The starting design is a helical minibinder of 84 residues. It sits against a loop-rich patch on the ATP-grasp domain of human mitochondrial succinate–CoA ligase [GDP-forming] subunit beta.

Target sequence: KKLMSDNGVRVQRFFVADTANEALEAAKRLNAKEIVLKAQILAGGRGKGVFNSGLKGGVHLTKDPNVVGQLAKQMIGYNLATKQTPKEGVKVNKVMVAEALDISRETYLAILMDRSCNGPVLVGSPQGGVDIEEVAASNPELIFKEQIDIFEGIKDSQAQRMAENLGFVGPLKSQAADQITKLYNLFLKIDATQVEVNPFGETPEGQVVCFDAKINFDDNAEFRQKDIF

Starting binder: MSKREELAQALEEMLEALDEGNEEAHLEAFAEFIKIYGFNEDRRRRLYRLMRRMFRFPERRGPRGMRGLRRYVRRIANRLVRSV

The predicted pose of the binder on its target:
Amino acid sequence: KKLMSDNGVRVQRFFVADTANEALEAAKRLNAKEIVLKAQILAGGRGKGVFNSGLKGGVHLTKDPNVVGQLAKQMIGYNLATKQTPKEGVKVNKVMVAEALDISRETYLAILMDRSCNGPVLVGSPQGGVDIEEVAASNPELIFKEQIDIFEGIKDSQAQRMAENLGFVGPLKSQAADQITKLYNLFLKIDATQVEVNPFGETPEGQVVCFDAKINFDDNAEFRQKDIF
Amino acid sequence: MSKREELAQALEEMLEALDEGNEEAHLEAFAEFIKIYGFNEDRRRRLYRLMRRMFRFPERRGPRGMRGLRRYVRRIANRLVRSV
Repeated sequence: KKLMSDNGVRVQRFFVADTANEALEAAKRLNAKEIVLKAQILAGGRGKGVFNSGLKGGVHLTKDPNVVGQLAKQMIGYNLATKQTPKEGVKVNKVMVAEALDISRETYLAILMDRSCNGPVLVGSPQGGVDIEEVAASNPELIFKEQIDIFEGIKDSQAQRMAENLGFVGPLKSQAADQITKLYNLFLKIDATQVEVNPFGETPEGQVVCFDAKINFDDNAEFRQKDIF
Repeated sequence: MSKREELAQALEEMLEALDEGNEEAHLEAFAEFIKIYGFNEDRRRRLYRLMRRMFRFPERRGPRGMRGLRRYVRRIANRLVRSV
């Protein structure tokens, strides 16, 4: 489901395919410069796994949709073995076919409830793509916070300051601030307790994109998660 | 009573409810506070749900968590009281 896109948050496009031919057609429909093909399993370590078809790796990049089909043929219906799976691996029945967006810079952005009960907090770091706890431990000065007054909501000055602190300049600063505001509005709309985007990315073409989003809800949130995904 | 005095009284009830850890009393006082202030119905519903989530957030258990929420609520609500 395109919950984030429907709320004006820019995200990566993708399809799920059950057959190699569906994967090929999905790759063509993306009309992207580069395509990511991922095995769909619950276990980690997909990129380092080995299929019993002989194919190395559960994550592949290519610019050619025909290669997507060829790789998917060696993935769907076969077992992928990783360090986190049984020795015989886990059968892969589906693959994800997604546009591969170039990332020129990775930042971190989250909206969450403050651990000290001070209301919603906007948290960001110019060091994205890594675990935020590692940044907090090694470079705590690179963690920026903006506490939000729930009566006012997020102010443009707060969004602009966060965008600046994350290193966005010129037109990208305003674009990032707009995306931050839209993420906060999404946080409110879906009654989330946390929305985390890592990376909150910049592309070489001058776009701000929310590449990976993680959303947490209150006790009733699990029912709503099906509608989001 | 004046609008400002009504807001101040509702705020005091909100703070007393927080001191007691009483979610129901706090949310009732909060609902009254935002109604007196004059937020429209859609904004009041959104604010109510948000305050409920803030009260129920798991990290808010115990006295330290409640003191933090109390401080935040007092600060933001006092701003509205003073604006009237």

Every structure and outcome described here is a computational prediction, and none is a measurement.

The binder surrounds target F151 with F30, F33, I34, F39, L47, I76 and L80. Its third helix covers target I150 and M113 and pairs R49 and R53 with target D191. On its fourth helix, Y72 hydrogen-bonds to the target's backbone and R79 forms a salt bridge with target D149.

## Design 1: F39I, R46F, R53I, Y72V

With F39I, R46F, R53I and Y72V, predicted affinity falls sharply. The binder can no longer be placed reliably, so only the old contacts offer clues. Isoleucine cannot reproduce R53's salt bridge to target D191, and valine lacks Y72's reach and hydrogen bonding to the backbone of target I148 and I150. Either could matter, as could losing the F39 ring beside target F151. The start remains the current lead.

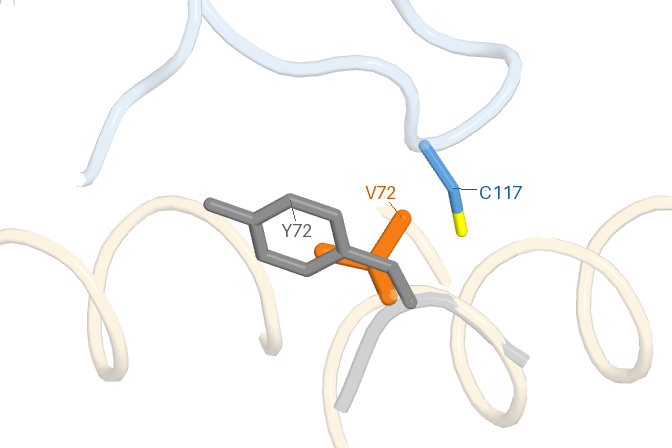
Y72V near target C117, with the old binder overlaid on the new pose, the old side chain in gray, the new in orange and the target in blue. Throughout, dashed lines are the polar contacts of just the one model drawn; the discussion ignores those that don't recur across predictions.

## Design 2: F39I, L69S, R79Y

Combining F39I, L69S and R79Y brings a large predicted loss, with no trustworthy pose. In the current lead, these positions touch target F151, C117 and D149, respectively. Shrinking hydrophobic side chains while removing a charge pair plausibly loosens the interface, though the effects cannot be separated.

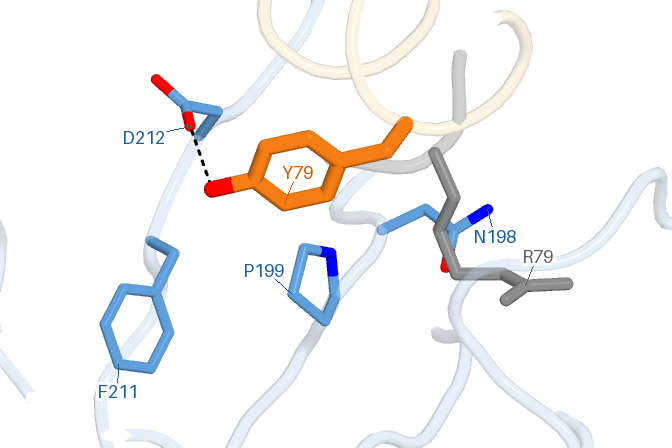
R79Y, with the old binder overlaid on the new pose, near target N198, P199, F211 and D212.

## Design 3: E59K, I76V

E59K and I76V leave predicted affinity about level. K59 still touches target R115 but cannot keep the salt bridge. The shorter V76 retains target D149 and F151 while letting go of I150. Elsewhere, binder F33 leaves target F151, and binder R60 gains backbone hydrogen bonds to target D114 and C117, which may offset the losses. Neither mutation is kept.

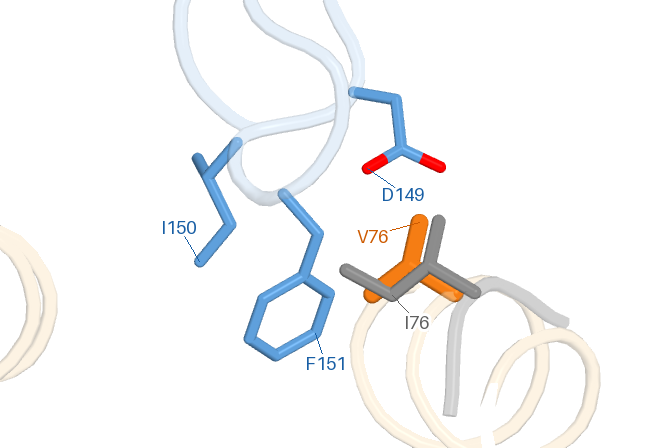
I76V beside target D149, I150 and F151.

## Design 4: G65A, R79K

The design carrying G65A and R79K ranks higher and becomes the current lead. Where R79 pairs with target D149, K79 engages both D149 and E152, suggesting that lysine fits this acidic stretch well. A65 makes no lasting target contact, but alanine generally stabilizes a helix better than glycine. Either mutation may explain the gain, which comes even as binder E59 and R60 lose their contacts with target R115 and C117.

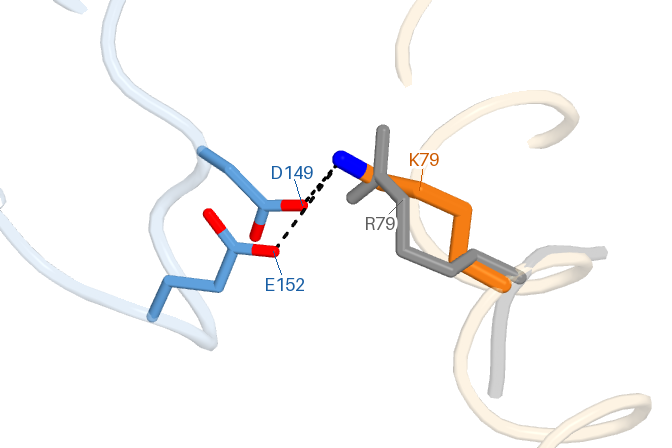
R79K with target D149 and E152.

## Design 5: N22D, I76V

Adding N22D and I76V makes little difference to the ranking, and the current lead stays. Binder position 22 lies in a loop and does not engage the target in either form. V76 again gives up target I150 while keeping D149 and F151, so isoleucine's extra carbon appears dispensable.

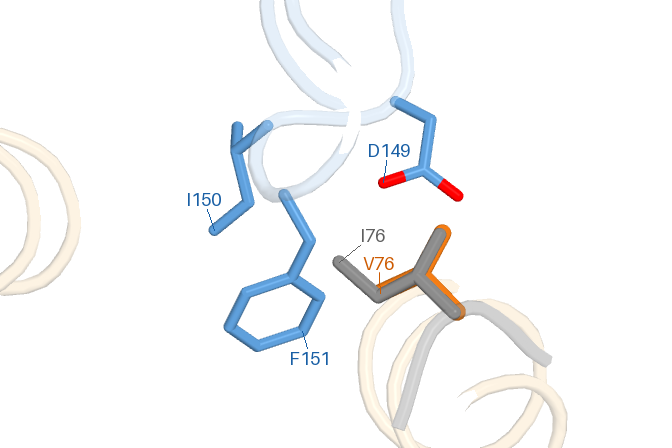
I76V and the target loop residues D149, I150 and F151.

## Design 6: R43N, M54F, F57V

Predicted affinity falls steeply with R43N, M54F and F57V, and the pose becomes uncertain. All lie on the binder's third helix. Asparagine may be too short to replace R43's hydrogen bonds to the backbone of target I150 and F151. A rigid ring may crowd the space M54 fills against target M113 and I150, while valine offers M113 less surface than F57 does. The set is dropped.

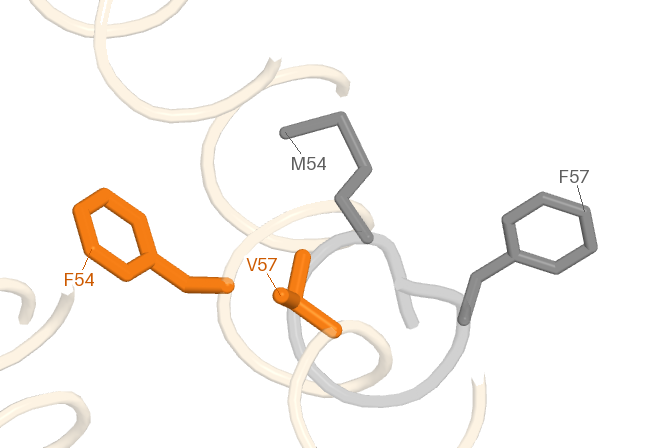
M54F and F57V, with the old binder overlaid on the new pose and no target residue near enough to draw.

## Design 7: R49E, R56H, G68F, K79Y

This design, with R49E, R56H, G68F and K79Y, ranks far lower than the current lead and has no dependable pose. R49E puts a negative charge where the binder pairs with target D191, and K79Y removes the partner of target D149 and E152. G68F adds bulk close to target C117 and N118, while R56 only grazes target N220. Broken charge pairing is a reasonable explanation, but crowding could contribute.

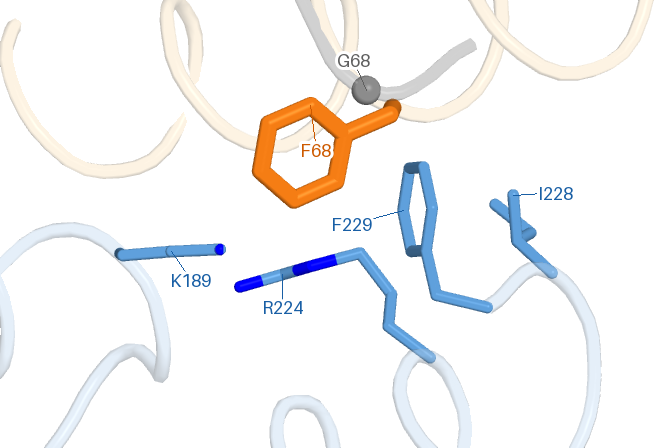
G68F, with the old binder overlaid on the new pose, near target K189, R224, I228 and F229.

## Design 8: R46Q, P58A, I76V

R46Q, P58A and I76V produce a large predicted gain, and all pass into the current lead. Neither R46 nor P58 holds a steady contact, whereas Q46 brushes target L188 and A58 rests against target C117. Replacing proline also restores a backbone NH, which may steady the third helix. V76 behaves as it does in designs 3 and 5, where the ranking holds level, so the other mutations are the likelier contributors.

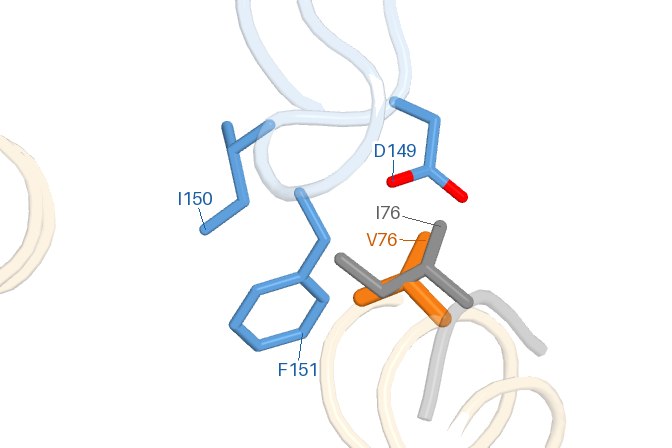
I76V alongside target D149, I150 and F151.

## Design 9: A31E, E59R, A77S

Predicted affinity hardly moves with A31E, E59R and A77S, so they are set aside. Binder positions 31 and 59 stay out of steady contact, and position 77 only skims target F151 as either alanine or serine. Binder L50 gains contact with target P120, while binder R49 approaches the similarly charged target R224.

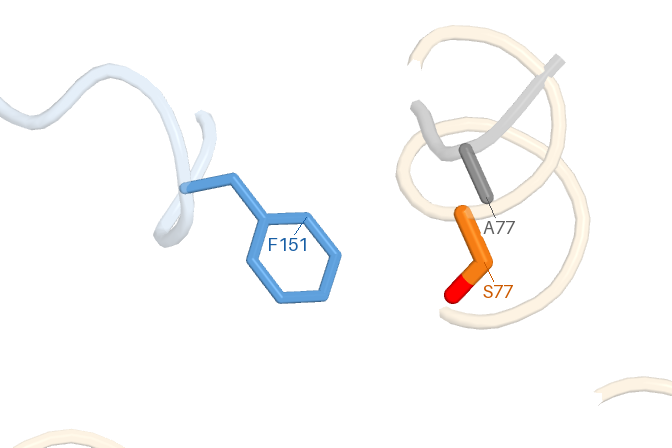
A77S next to target F151.

## Design 10: E28A, E32R, R61Q, A77S

With E28A, E32R, R61Q and A77S, predicted affinity rises slightly, making this the current lead. Binder R61 sits near target R115, and neutral glutamine may relieve repulsion between them without adding a contact. Binder positions 28 and 32 remain off the interface and S77 remains at its edge. No mutation is tested alone, so the explanation is tentative.

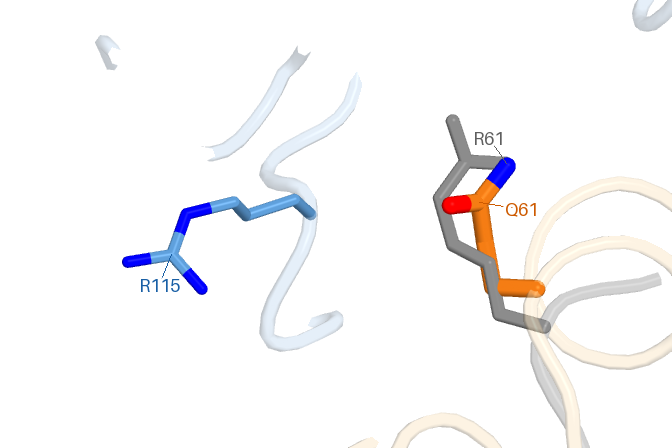
R61Q near target R115.

## Design 11: F30M, F57Y, R60S

F30M, F57Y and R60S yield neither a clear predicted gain nor a loss, and are not retained. Methionine preserves position 30's contact with target F151. Y57 adds a hydrogen bond to the backbone of target M113 but loses R115, and position 60 trades target D219 for E222. These look like roughly even exchanges.

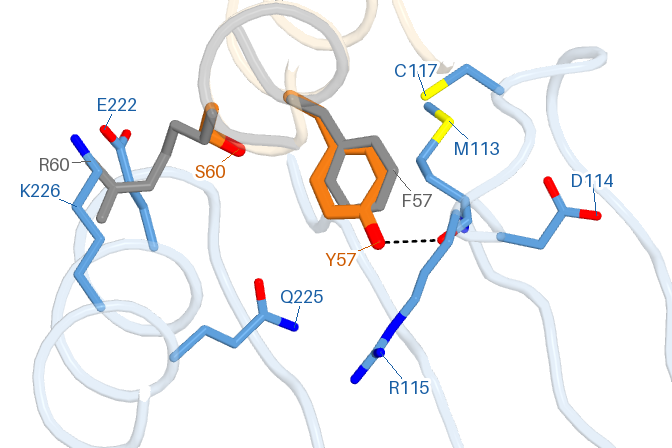
F57Y and R60S among target M113, D114, R115, C117 and E222.

## Design 12: I34V, R49K, R56H

The design with I34V, R49K and R56H ranks alongside the current lead without replacing it. Position 34 stays marginal to target F151. K49 touches target D191 without arginine's salt bridge, and binder K79 loses its pairing with target E152. A new hydrogen bond from H56 to target D218 may compensate.

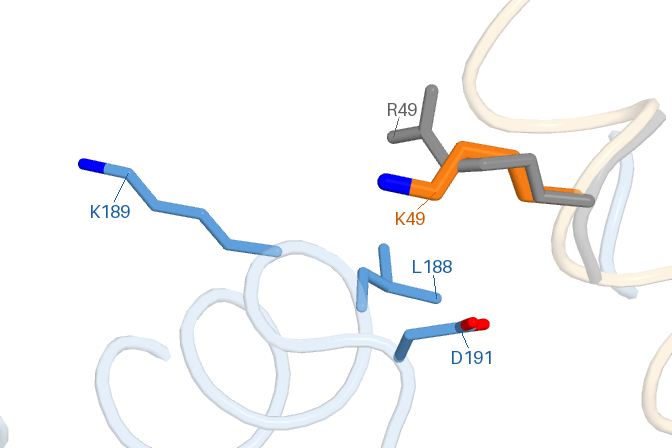
R49K beside target L188, K189 and D191.

## Design 13: Q9E, V76T

After Q9E and V76T, predicted affinity is essentially unchanged, and the current lead stands. Position 9, on the binder's first helix, is outside the interface. Threonine has much the same branched shape as valine and keeps the contacts with target D149 and F151, suggesting that this spot tolerates a hydroxyl.

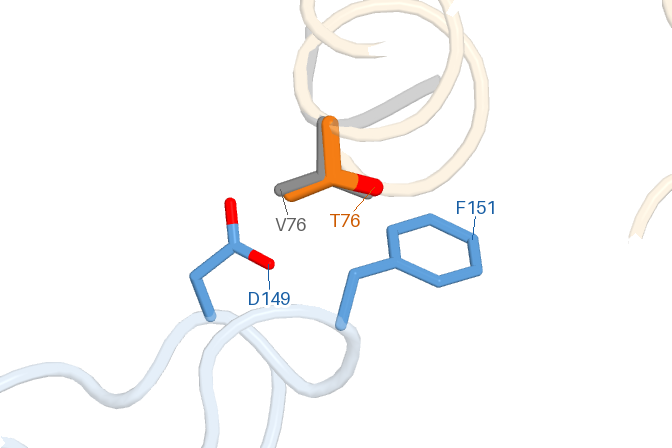
V76T against target D149 and F151.

## Design 14: A31K, N40S, E59K, V81I

A31K, N40S, E59K and V81I leave the ranking about where it is and are not carried forward. None of these positions engages the target steadily before or after. Elsewhere, binder R53 gains contact with target M113 and T193 while binder K79 loses its bridge to target D149, shifts with no obvious link to the mutations.

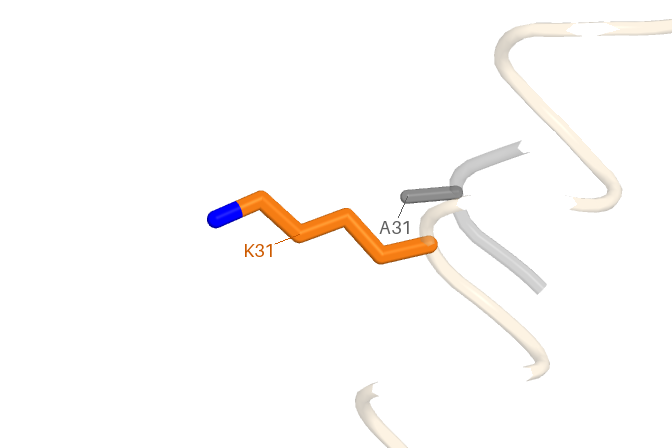
A31K, with no target residue near enough to draw.

## What this target wants

Design 10 is the best overall and ranks far higher than the start. It carries E28A, E32R, R46Q, P58A, R61Q, G65A, I76V, A77S and R79K, and its interface is predicted with confidence.

Final binder: MSKREELAQALEEMLEALDEGNEEAHLAAFARFIKIYGFNEDRRRQLYRLMRRMFRFAERQGPRAMRGLRRYVRRVSNKLVRSV

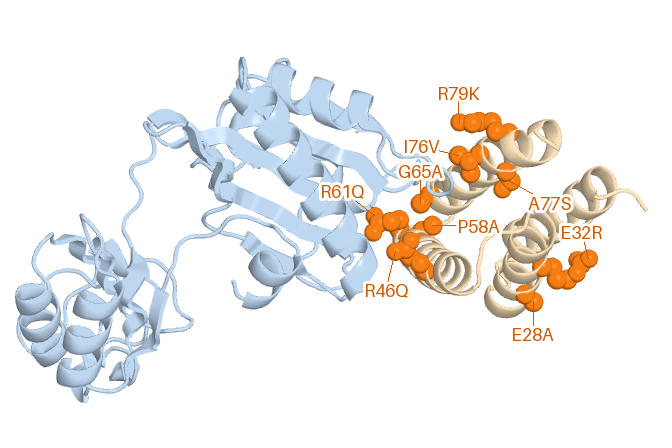
The final complex, with the target in pale blue, the binder in pale orange and side chains that differ from the start as orange spheres.

The predictions favor a hydrophobic cradle for target I150 and F151, built from binder F30, F33, F39, L47, L50, M54, V76 and L80. Position 30 also accepts methionine, and position 76 accepts isoleucine or threonine. Beside target M113 and C117, the top-ranked designs have an aromatic ring at binder position 57 and alanine at 58, with Q46 farther along against target L188.

Around that core, the predictions favor long side chains that hydrogen-bond to exposed target backbone, as binder R43, R53 and Y72 do. They also favor positive charges at binder positions 49 and 53 facing target D191, and lysine at 79 facing target D149 and E152.

They weigh against combinations that strip away these polar anchors, lose the F39 ring or add bulk at binder positions 54 and 68. More tentatively, they suggest avoiding helix-weakening residues at binder positions 58 and 65, and a positive charge at 61 beside target R115.